Student: The target is the DUF861 domain-containing protein from Pseudomonadota, and its sequence is: MIAGAPEVQVRNFFTDPSQQFFAGRWSATRGKWRVRYTENELCVMTSGRVTIESVTGERSSFGPGEAFVVPAGFAGTWEVVEDCSKIYAVFEARP
The binder is an antibody Fv, numbered sequentially along each chain, and the first parent is: VH: EVKLLESGGGLVKPGGSLKLSCTASGIILSENDISWVRQIPEKRLEWVASIFIDGDTDYPDSVAGRFTISRDNVRNILYLQMSSLRSEDTALYYCARGINLDYWGQGTLVTVSS VL: DIVMTQAAFSNPVTLGTSASISCRSTKSAFPGNHVSDLYWYLQKPGQSPQLLIYQIPFRYSGVPNRFSSSGSGTDFTLRISRVEAEDVGVYYCAQDDNFRYTFGGGTKLEIK

The two are predicted to dock like this:
């Protein structure tokens, strides 16, 4: 944990039979942590604000109503700037 | 082909110091998160250090202030500098790749004994 | 702190049948968490640990599909269908708290 003590809640609504596609809701309190993605994730923010930064320094910030994709292979940080929530859809490719 | 080879283990007295090496080929250490994990004789596995792609490091309380992870990006070698060694640090020490610890070396044995 | 609990031995199984290994954690984990994930490793006799399942339920590349894992909350299971002699070893569950790992004590798979 880089900063804070974020509390995360996940309510997964759907997992496909192959266990590759997941969809649900996610929320977190303020904090900053490292992420490493093996999956593609569509995020649609429903409240709050997050900053996503890659290990090479590219930064993006997202607030309510904004959508973005974190692609497989992403390495960086998530920062919850304001307590937030999102709808997510995840796809984990198999070799 | 990925290869990770640990070395530098041996017998050391309590309070002593030892520097472990992990030589890597088939991966670039500066482009990967890398960890040291030790196996206490018989069964238990314990994470003891990580160095991240950005160069930041992390340690459990059990070794914080006594162990230092570092890497030489030119030679592609990972290090674990251990100091103030205690008998409970006796273990087989592995280096392991990535956040999923998806490749492990063979380990190098550290024995801390009077 | 996370505590991972697993029995030291599995119920003995006959070759070609199914085995289950259980793990309990003091910290909940779910798909999409990205803060804390769960893992299964196998250590065969005389070998280093090898990754089987990462970020439950995902199978690592090259791991046979007879290995699978499920669970949510605090209880997790590794299942091995059609157990083979090569599956003998100690199975470790692990959980990270943003890359600070805690391992279970290991469960030795026993063949009848």
């Amino acid at each position: 944990m880089i900063a804070g003590a974020p509390e995360v809640q996940v309510r997964n609504f759907f997992t496909d039979p192959s266990q590759q596609f997941f969809a649900g809701r996610w929320s977190a309190t303020r904090g900053k942590w490292r992420v490493r993605y093996t999956e593609n994730e569509l995020c649609v923010m429903t409240s709050g604000r997050v900053t996503i930064e890659s290990v090479t320094g590219e930064r993006s910030s997202f607030g309510p109503g904004e959508a973005f994709v974190v692609p497989a292979g992403f390495a960086g940080t998530w920062e919850v700037v304001e307590d937030c929530s999102k709808i997510y859809a995840v796809f984990e490719a198999r070799p | 082909e990925v290869k990770l080879l640990e070395s530098g283990g041996g017998l050391v007295k309590p309070g002593g110091s030892l520097k472990l090496s992990c030589t890597a080929s088939g991966i670039i250490l500066s482009e990967n998160d890398i960890s040291w994990v030790r196996q206490i004789p018989e069964k238990r596995l314990e994470w003891v250090a990580s160095i991240f792609i950005d160069g930041d490091t992390d340690y459990p309380d059990s070794v914080a202030g006594r162990f230092t992870i570092s890497r030489d990006n030119v030679r592609n070698i990972l290090y674990l500098q251990m100091s103030s060694l205690r008998s409970e640090d006796t273990a087989l020490y592995y280096c392991a790749r990535g956040i999923n610890l998806d490749y492990w070396g063979q380990g190098t044995l550290v024995t801390v004994s009077s | 702190d996370i505590v991972m609990t697993q029995a030291a031995f599995s119920n003995p199984v006959t070759l070609g049948t199914s085995a289950s290994i259980s793990c309990r954690s003091t910290k909940s984990a779910f798909p999409g968490n990205h803060v804390s994930d769960l893992y299964w490793y196998l250590q065969k006799p005389g070998q280093s640990p090898q990754l089987l399942i990462y970020q439950i339920p995902f199978r690592y590349s090259g791991v046979p599909n007879r290995f699978s894992s499920s669970g949510s909350g605090t209880d997790f299971t590794l299942r091995i269908s059609r157990v083979e002699a090569e599956d003998v070893g100690v199975y470790y569950c692990a959980q990270d708290d943003n890359f600070r790992y805690t391992f279970g004590g290991g469960t030795k798979l026993e063949i009848k």
Everything here, structures and changes in binding alike, is computed; none of it has been measured.

Student: The first trial joins three substitutions: H:Asp33Thr/L:Gly32Pro/L:Val35Pro. Is the binder likely to become stickier toward the target?

Tutor: No, it is predicted to be far less sticky, so the parent stays. In the parent, H:Asp33 in CDR-H1 forms a salt bridge with target Arg36, and L:Val35 in CDR-L1 packs against target Val8 and Trp33. L:Gly32, also in CDR-L1, has no steady contact. With all three changed, the model cannot place these residues reliably. Threonine has no charge to offer Arg36, which may contribute, but the trial cannot divide the blame.

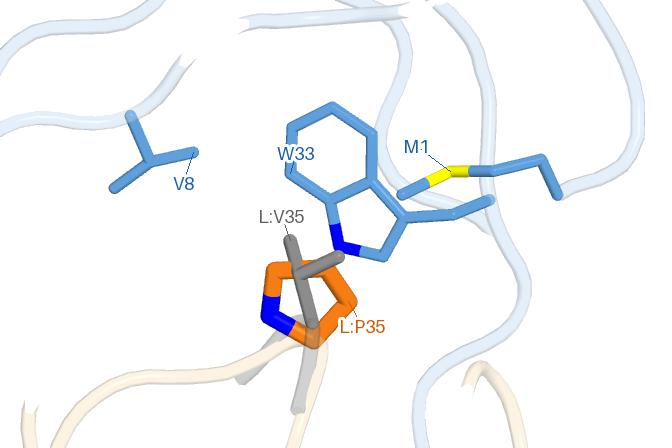
L:Val35Pro near target Met1, Val8 and Trp33, with the old side chain in gray, the new one in orange and the target in blue. These views use one predicted model apiece and draw its polar contacts as dashes; only those that persist from model to model count as bonds in the text.

Student: Next is L:Ser61Asn in CDR-L2. Is that a favourable change for binding?

Tutor: Neutral: predicted binding is about the same, and the parent is kept. L:Ser61 only grazes target Pro95, while the larger asparagine rests against it. Perhaps a polar side chain gains little from touching a nonpolar proline.

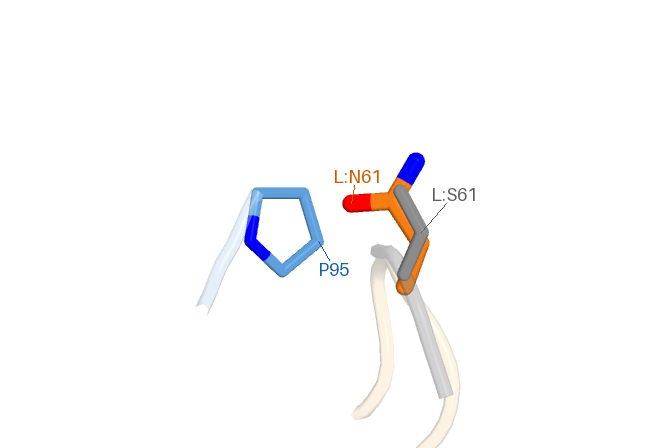
L:Ser61Asn beside target Pro95.

Student: Does L:Phe58Asp, also in CDR-L2, make this a better binder?

Tutor: No, a worse one by prediction, so the parent remains. L:Phe58 packs on target Phe22 and Glu92. Aspartate gives up both contacts for a salt bridge with target Arg94. Elsewhere, H:Ile53 loses its packing on target Val55, and L:Tyr54 its hydrogen bond to Glu92. A likely reason is that a negative side chain is poorly suited to a site beside Phe22 and the negative Glu92.

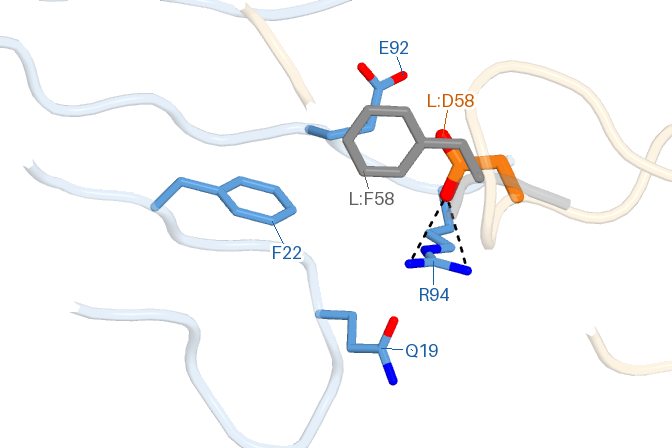
L:Phe58Asp with target Gln19, Phe22, Glu92 and Arg94.

Student: How would you classify the effect of L:Gly32Pro on its own: increased, decreased or unchanged binding?

Tutor: Unchanged, or very nearly so, in the prediction; the parent stays. Glycine has no steady contact here, and proline merely brushes target Val10, so little is gained or lost. This also suggests that L:Gly32Pro alone does not account for the large drop in the first trial.

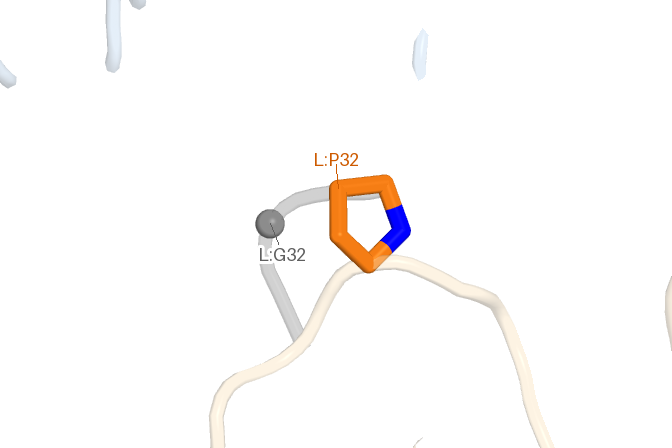
L:Gly32Pro in CDR-L1, with no target residue close enough to be drawn.

Student: Now L:Phe99Asp in CDR-L3. Is the binder likely to be stickier?

Tutor: No, far less sticky, according to the prediction, and the parent is retained. L:Phe99 packs across target Arg34, Val35 and Arg36. The aspartate has no reliable modelled position, so its new contacts cannot be read. Two arginines might seem to invite an acid, but the loss of a large nonpolar surface probably matters more.

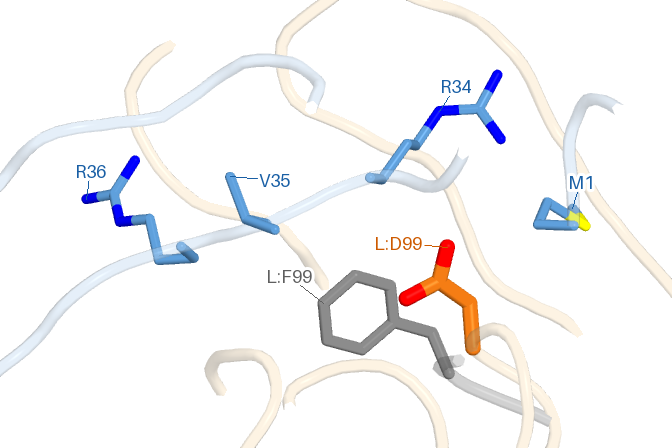
L:Phe99Asp with target Met1, Arg34, Val35 and Arg36.

Student: The next trial combines H:Asp33Glu/H:Phe52Ile/L:Asn98Gly. Is it favourable?

Tutor: Unfavourable, with a large predicted loss; the parent is unchanged. Before the change, H:Asp33 bridges to target Arg36, and H:Phe52 in CDR-H2 packs on target Arg34. The side chain of L:Asn98 in CDR-L3 hydrogen-bonds to the backbone of target Met1 and Arg34, and it also packs on Met1 and Trp33. Glycine has no side chain to do any of that. Still, none of the three new residues is placed with confidence, and their effects cannot be separated.

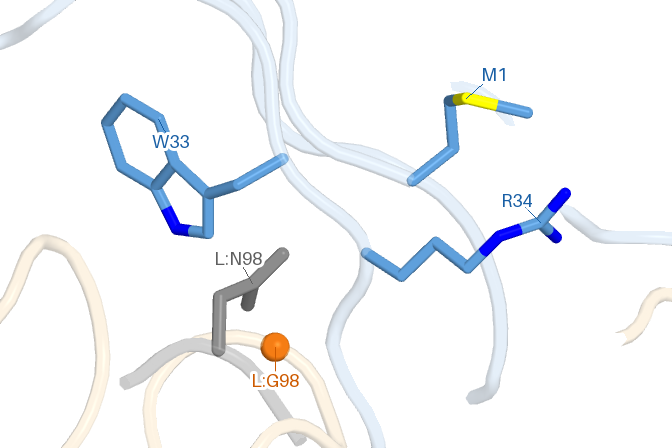
L:Asn98Gly with target Met1, Trp33 and Arg34.

Student: What about H:Phe52Tyr/H:Ile53Phe/L:Phe99Tyr? Does this trio make a better binder?

Tutor: No, a much worse one is predicted, and the parent stands. The contacts don't clearly explain why. H:Tyr52 still packs on target Arg34. H:Phe53 keeps target Val55 and adds Arg34 and Gly76, while H:Asp54 gains a salt bridge with Arg34. On the other side, L:Tyr99 keeps Arg34 but loses Val35 and Arg36. No single substitution can be blamed.

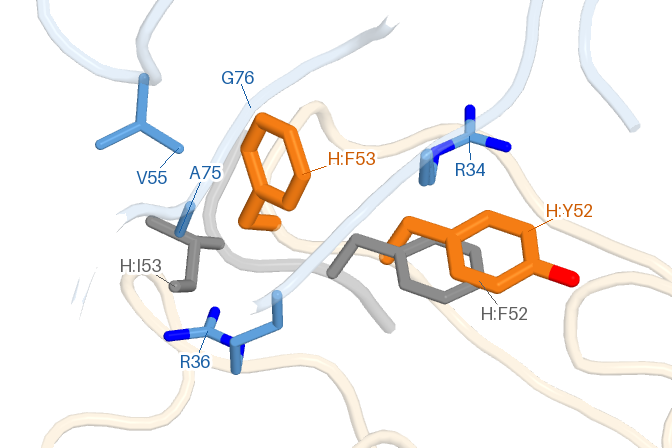
H:Phe52Tyr and H:Ile53Phe with target Arg34, Arg36, Val55, Ala75 and Gly76.

Student: Classify L:Val35Leu in CDR-L1: increased, decreased or unchanged?

Tutor: Increased, as a prediction, so L:Leu35 is carried forward into a new parent. Valine packs on target Val8 and Trp33. Leucine keeps both and also reaches Met1 and Pro6. The likely reason is simple: a slightly larger nonpolar side chain covers more of a nonpolar patch.

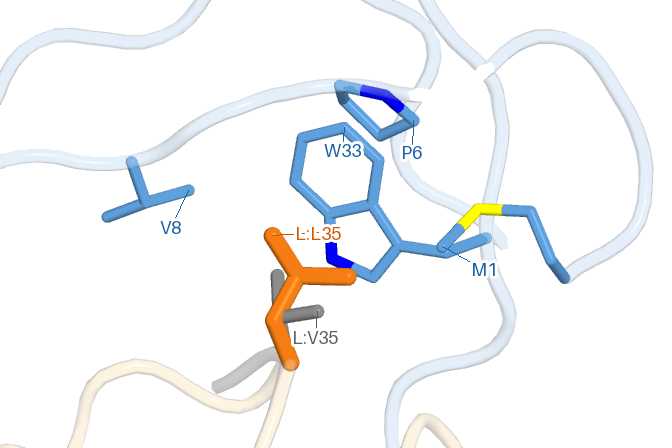
L:Val35Leu with target Met1, Pro6, Val8 and Trp33.

Student: On that new parent, is H:Asp54Gln/L:Phe58His/L:Phe99Glu likely to be stickier?

Tutor: No, far less sticky in the prediction; the L:Leu35 parent stays. There, H:Asp54 in CDR-H2 forms a salt bridge with target Arg34, L:Phe58 packs on Phe22 and Glu92, and L:Phe99 on Arg34, Val35 and Arg36. The model has no dependable placement for any of the replacements. Glutamine cannot supply the lost charge, and glutamate is a poor stand-in for an aromatic ring, but the share each one contributes is unknown.

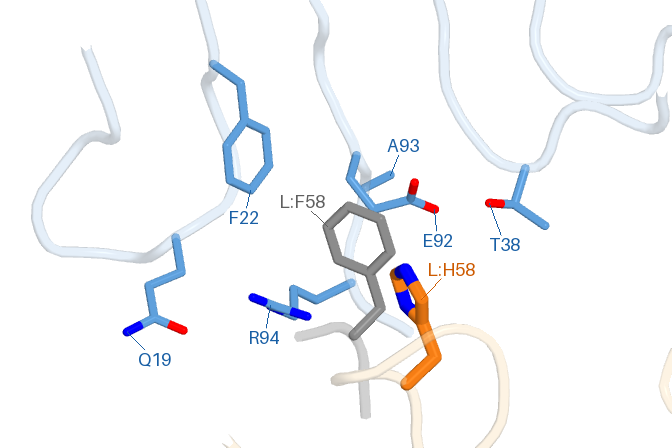
L:Phe58His with target Gln19, Phe22, Thr38, Glu92, Ala93 and Arg94.

Student: Is H:Asp56Ser, in CDR-H2, a favourable change?

Tutor: Unfavourable, by prediction, and the parent is kept. H:Asp56 forms a salt bridge with target Arg34; serine manages only a hydrogen bond to it. The missing negative charge is the probable cause, and here a single substitution isolates the effect.

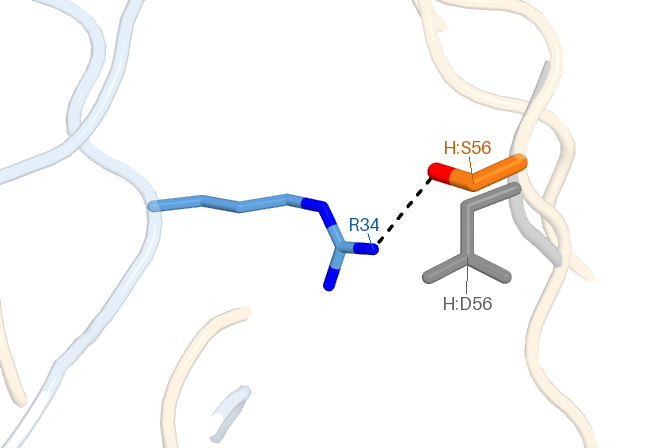
H:Asp56Ser with target Arg34.

Student: Does L:Phe30Asp in CDR-L1 make a better binder?

Tutor: No, the prediction is a worse one, so the parent remains. Both side chains pack on target Val10, so the contact list alone does not show the difference. Presumably a charged group is less at home against valine than an aromatic ring is.

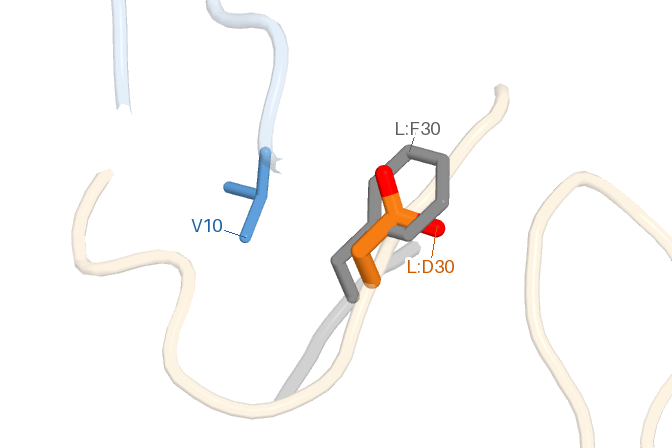
L:Phe30Asp with target Val10.

Student: Back to position 32, this time with L:Gly32Phe. Increased, decreased or unchanged?

Tutor: Increased, the prediction says, and L:Phe32 joins L:Leu35 in the new parent. Glycine only grazes target Glu39, whereas phenylalanine packs on Phe22, Glu39 and Val90. Nearby, the backbones of L:Asn33 and L:His34 gain hydrogen bonds to target Trp26 and Trp33, and L:His34 gains another to Tyr37. L:Leu35 loses Met1, and L:Tyr54 its packing on Glu92. The likely gain is a large aromatic surface where there was almost none.

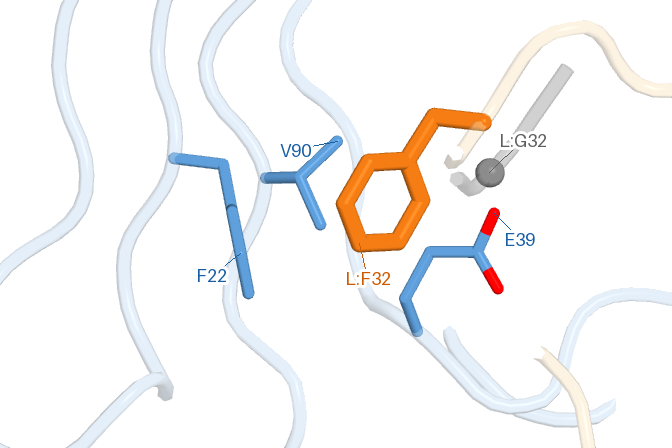
L:Gly32Phe with target Phe22, Glu39 and Val90.

Student: Is L:Pro31Leu, next door, likely to make the binder stickier?

Tutor: No, predicted stickiness is about the same, and the parent stays. L:Pro31 just brushes target Val10; leucine packs on Phe22 instead, and L:Gln55 gains a hydrogen bond to Thr38. Meanwhile, L:Phe30 loses Val10 and L:Leu35 loses Pro6. The gains and losses may simply offset each other.

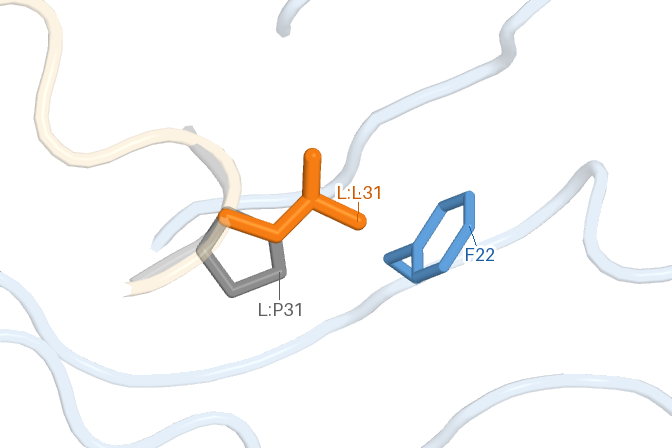
L:Pro31Leu with target Phe22.

Student: Is H:Ser30Lys, in CDR-H1, favourable?

Tutor: Neutral: the prediction is about level with the parent, which is kept. Neither serine nor lysine holds a steady contact with the target, so the new charge probably has little to act on.

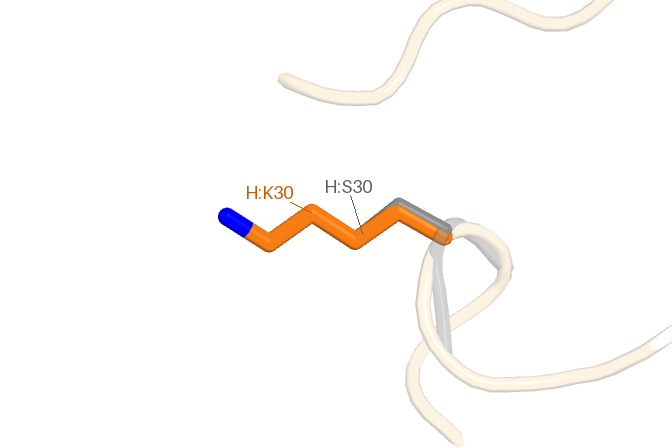
H:Ser30Lys in CDR-H1, with no target residue close enough to be drawn.

Student: Does the trio H:Ile99Ala/L:Pro57Ile/L:Phe99Leu make a better binder?

Tutor: Yes, a better one by prediction, and all three go into the new parent. H:Ala99 in CDR-H3 still packs on target Arg36, as isoleucine does, and L:Ile57 in CDR-L2 still packs on Gln19, as proline does. L:Leu99 keeps Arg34 but gives up Arg36. The contacts don't account for the gain, and the credit cannot be assigned to any one of the three.

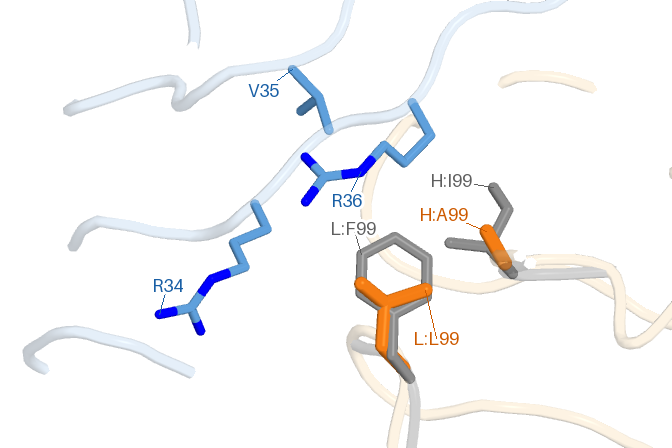
H:Ile99Ala and L:Phe99Leu with target Arg34, Val35 and Arg36.

Student: Classify L:Ser36Asn, in CDR-L1.

Tutor: Unchanged, or about so, in the prediction; the parent stays. Neither residue has a steady contact with the target, which fits the flat result.

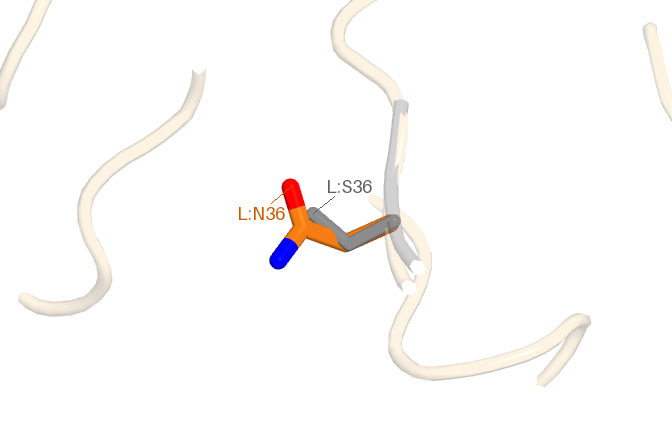
L:Ser36Asn in CDR-L1, with no target residue close enough to be drawn.

Student: With leucine now at L:99, is L:Leu99Gln likely to be stickier?

Tutor: No, less sticky is the prediction, so L:Leu99 is kept. Leucine packs on target Arg34, while glutamine scarcely meets it, and the salt bridge from H:Asp33 to Arg36 disappears as well. The polar side chain is probably a weaker packing partner here.

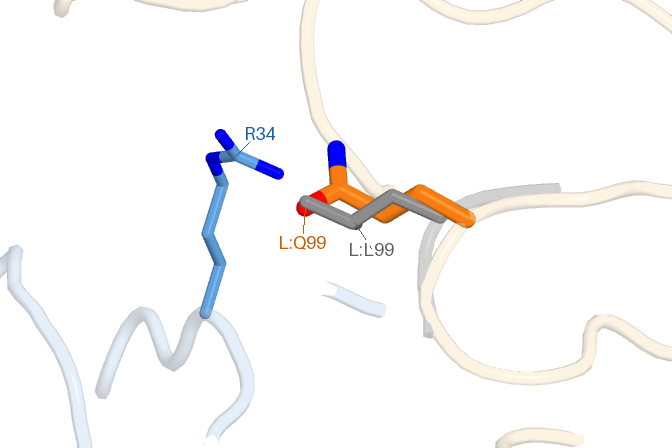
L:Leu99Gln with target Arg34.

Student: And L:Phe58Arg: favourable or not?

Tutor: Neutral, with predicted binding about the same; the parent keeps L:Phe58. Phenylalanine packs on target Phe22 and Glu92. Arginine gives up Phe22 but keeps Glu92, adds a salt bridge to it, and hydrogen-bonds to the backbone of Gln19, Glu92 and Ala93. The opposite charge beside Glu92 may make up for the lost aromatic packing.

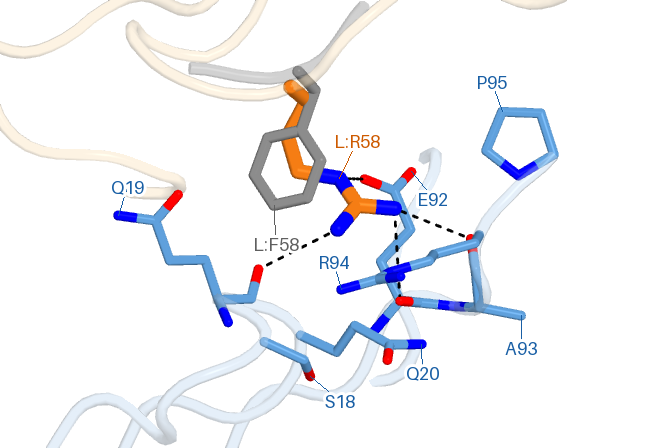
L:Phe58Arg with target Ser18, Gln19, Gln20, Glu92, Ala93, Arg94 and Pro95.

Student: So which design is best overall?

Tutor: The last parent, which carries H:Ile99Ala, L:Gly32Phe, L:Val35Leu, L:Pro57Ile and L:Phe99Leu. It is predicted to bind far better than the starting design. Its sequence is: VH: EVKLLESGGGLVKPGGSLKLSCTASGIILSENDISWVRQIPEKRLEWVASIFIDGDTDYPDSVAGRFTISRDNVRNILYLQMSSLRSEDTALYYCARGANLDYWGQGTLVTVSS VL: DIVMTQAAFSNPVTLGTSASISCRSTKSAFPFNHLSDLYWYLQKPGQSPQLLIYQIIFRYSGVPNRFSSSGSGTDFTLRISRVEAEDVGVYYCAQDDNLRYTFGGGTKLEIK

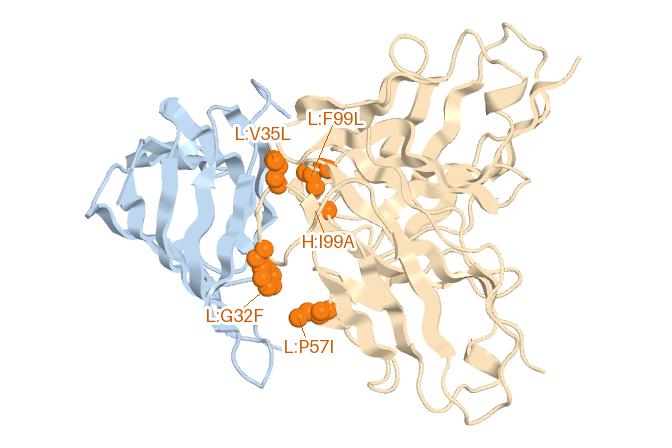
The whole final complex, with the target in pale blue, the binder in pale orange and the side chains that differ from the start as orange spheres.

Student: What, then, does this target want from a binder?

Tutor: The predictions favor two kinds of chemistry. Around target Arg34 and Arg36, the heavy chain does well to present acids. H:Asp56 has the clearest support, since serine alone weakens the prediction; H:Asp33 and H:Asp54 form similar salt bridges but were replaced only in joint trials.

The light chain favors nonpolar side chains: phenylalanine at L:32, leucine at L:35, and phenylalanine rather than aspartate at L:30. L:99 also wants a nonpolar residue, despite the arginines nearby: aspartate and glutamine each do worse alone. Leucine works there, though it arrived with two other substitutions. L:58 accepts phenylalanine or arginine, but not aspartate.

Keeping L:Asn98 and H:Phe52 is prudent, though their replacements failed only in company. Substitutions at H:30 and L:36, which don't touch the target, offer little. Above all, avoid trading nonpolar packing for an acid on the light chain, or removing the acid at H:56.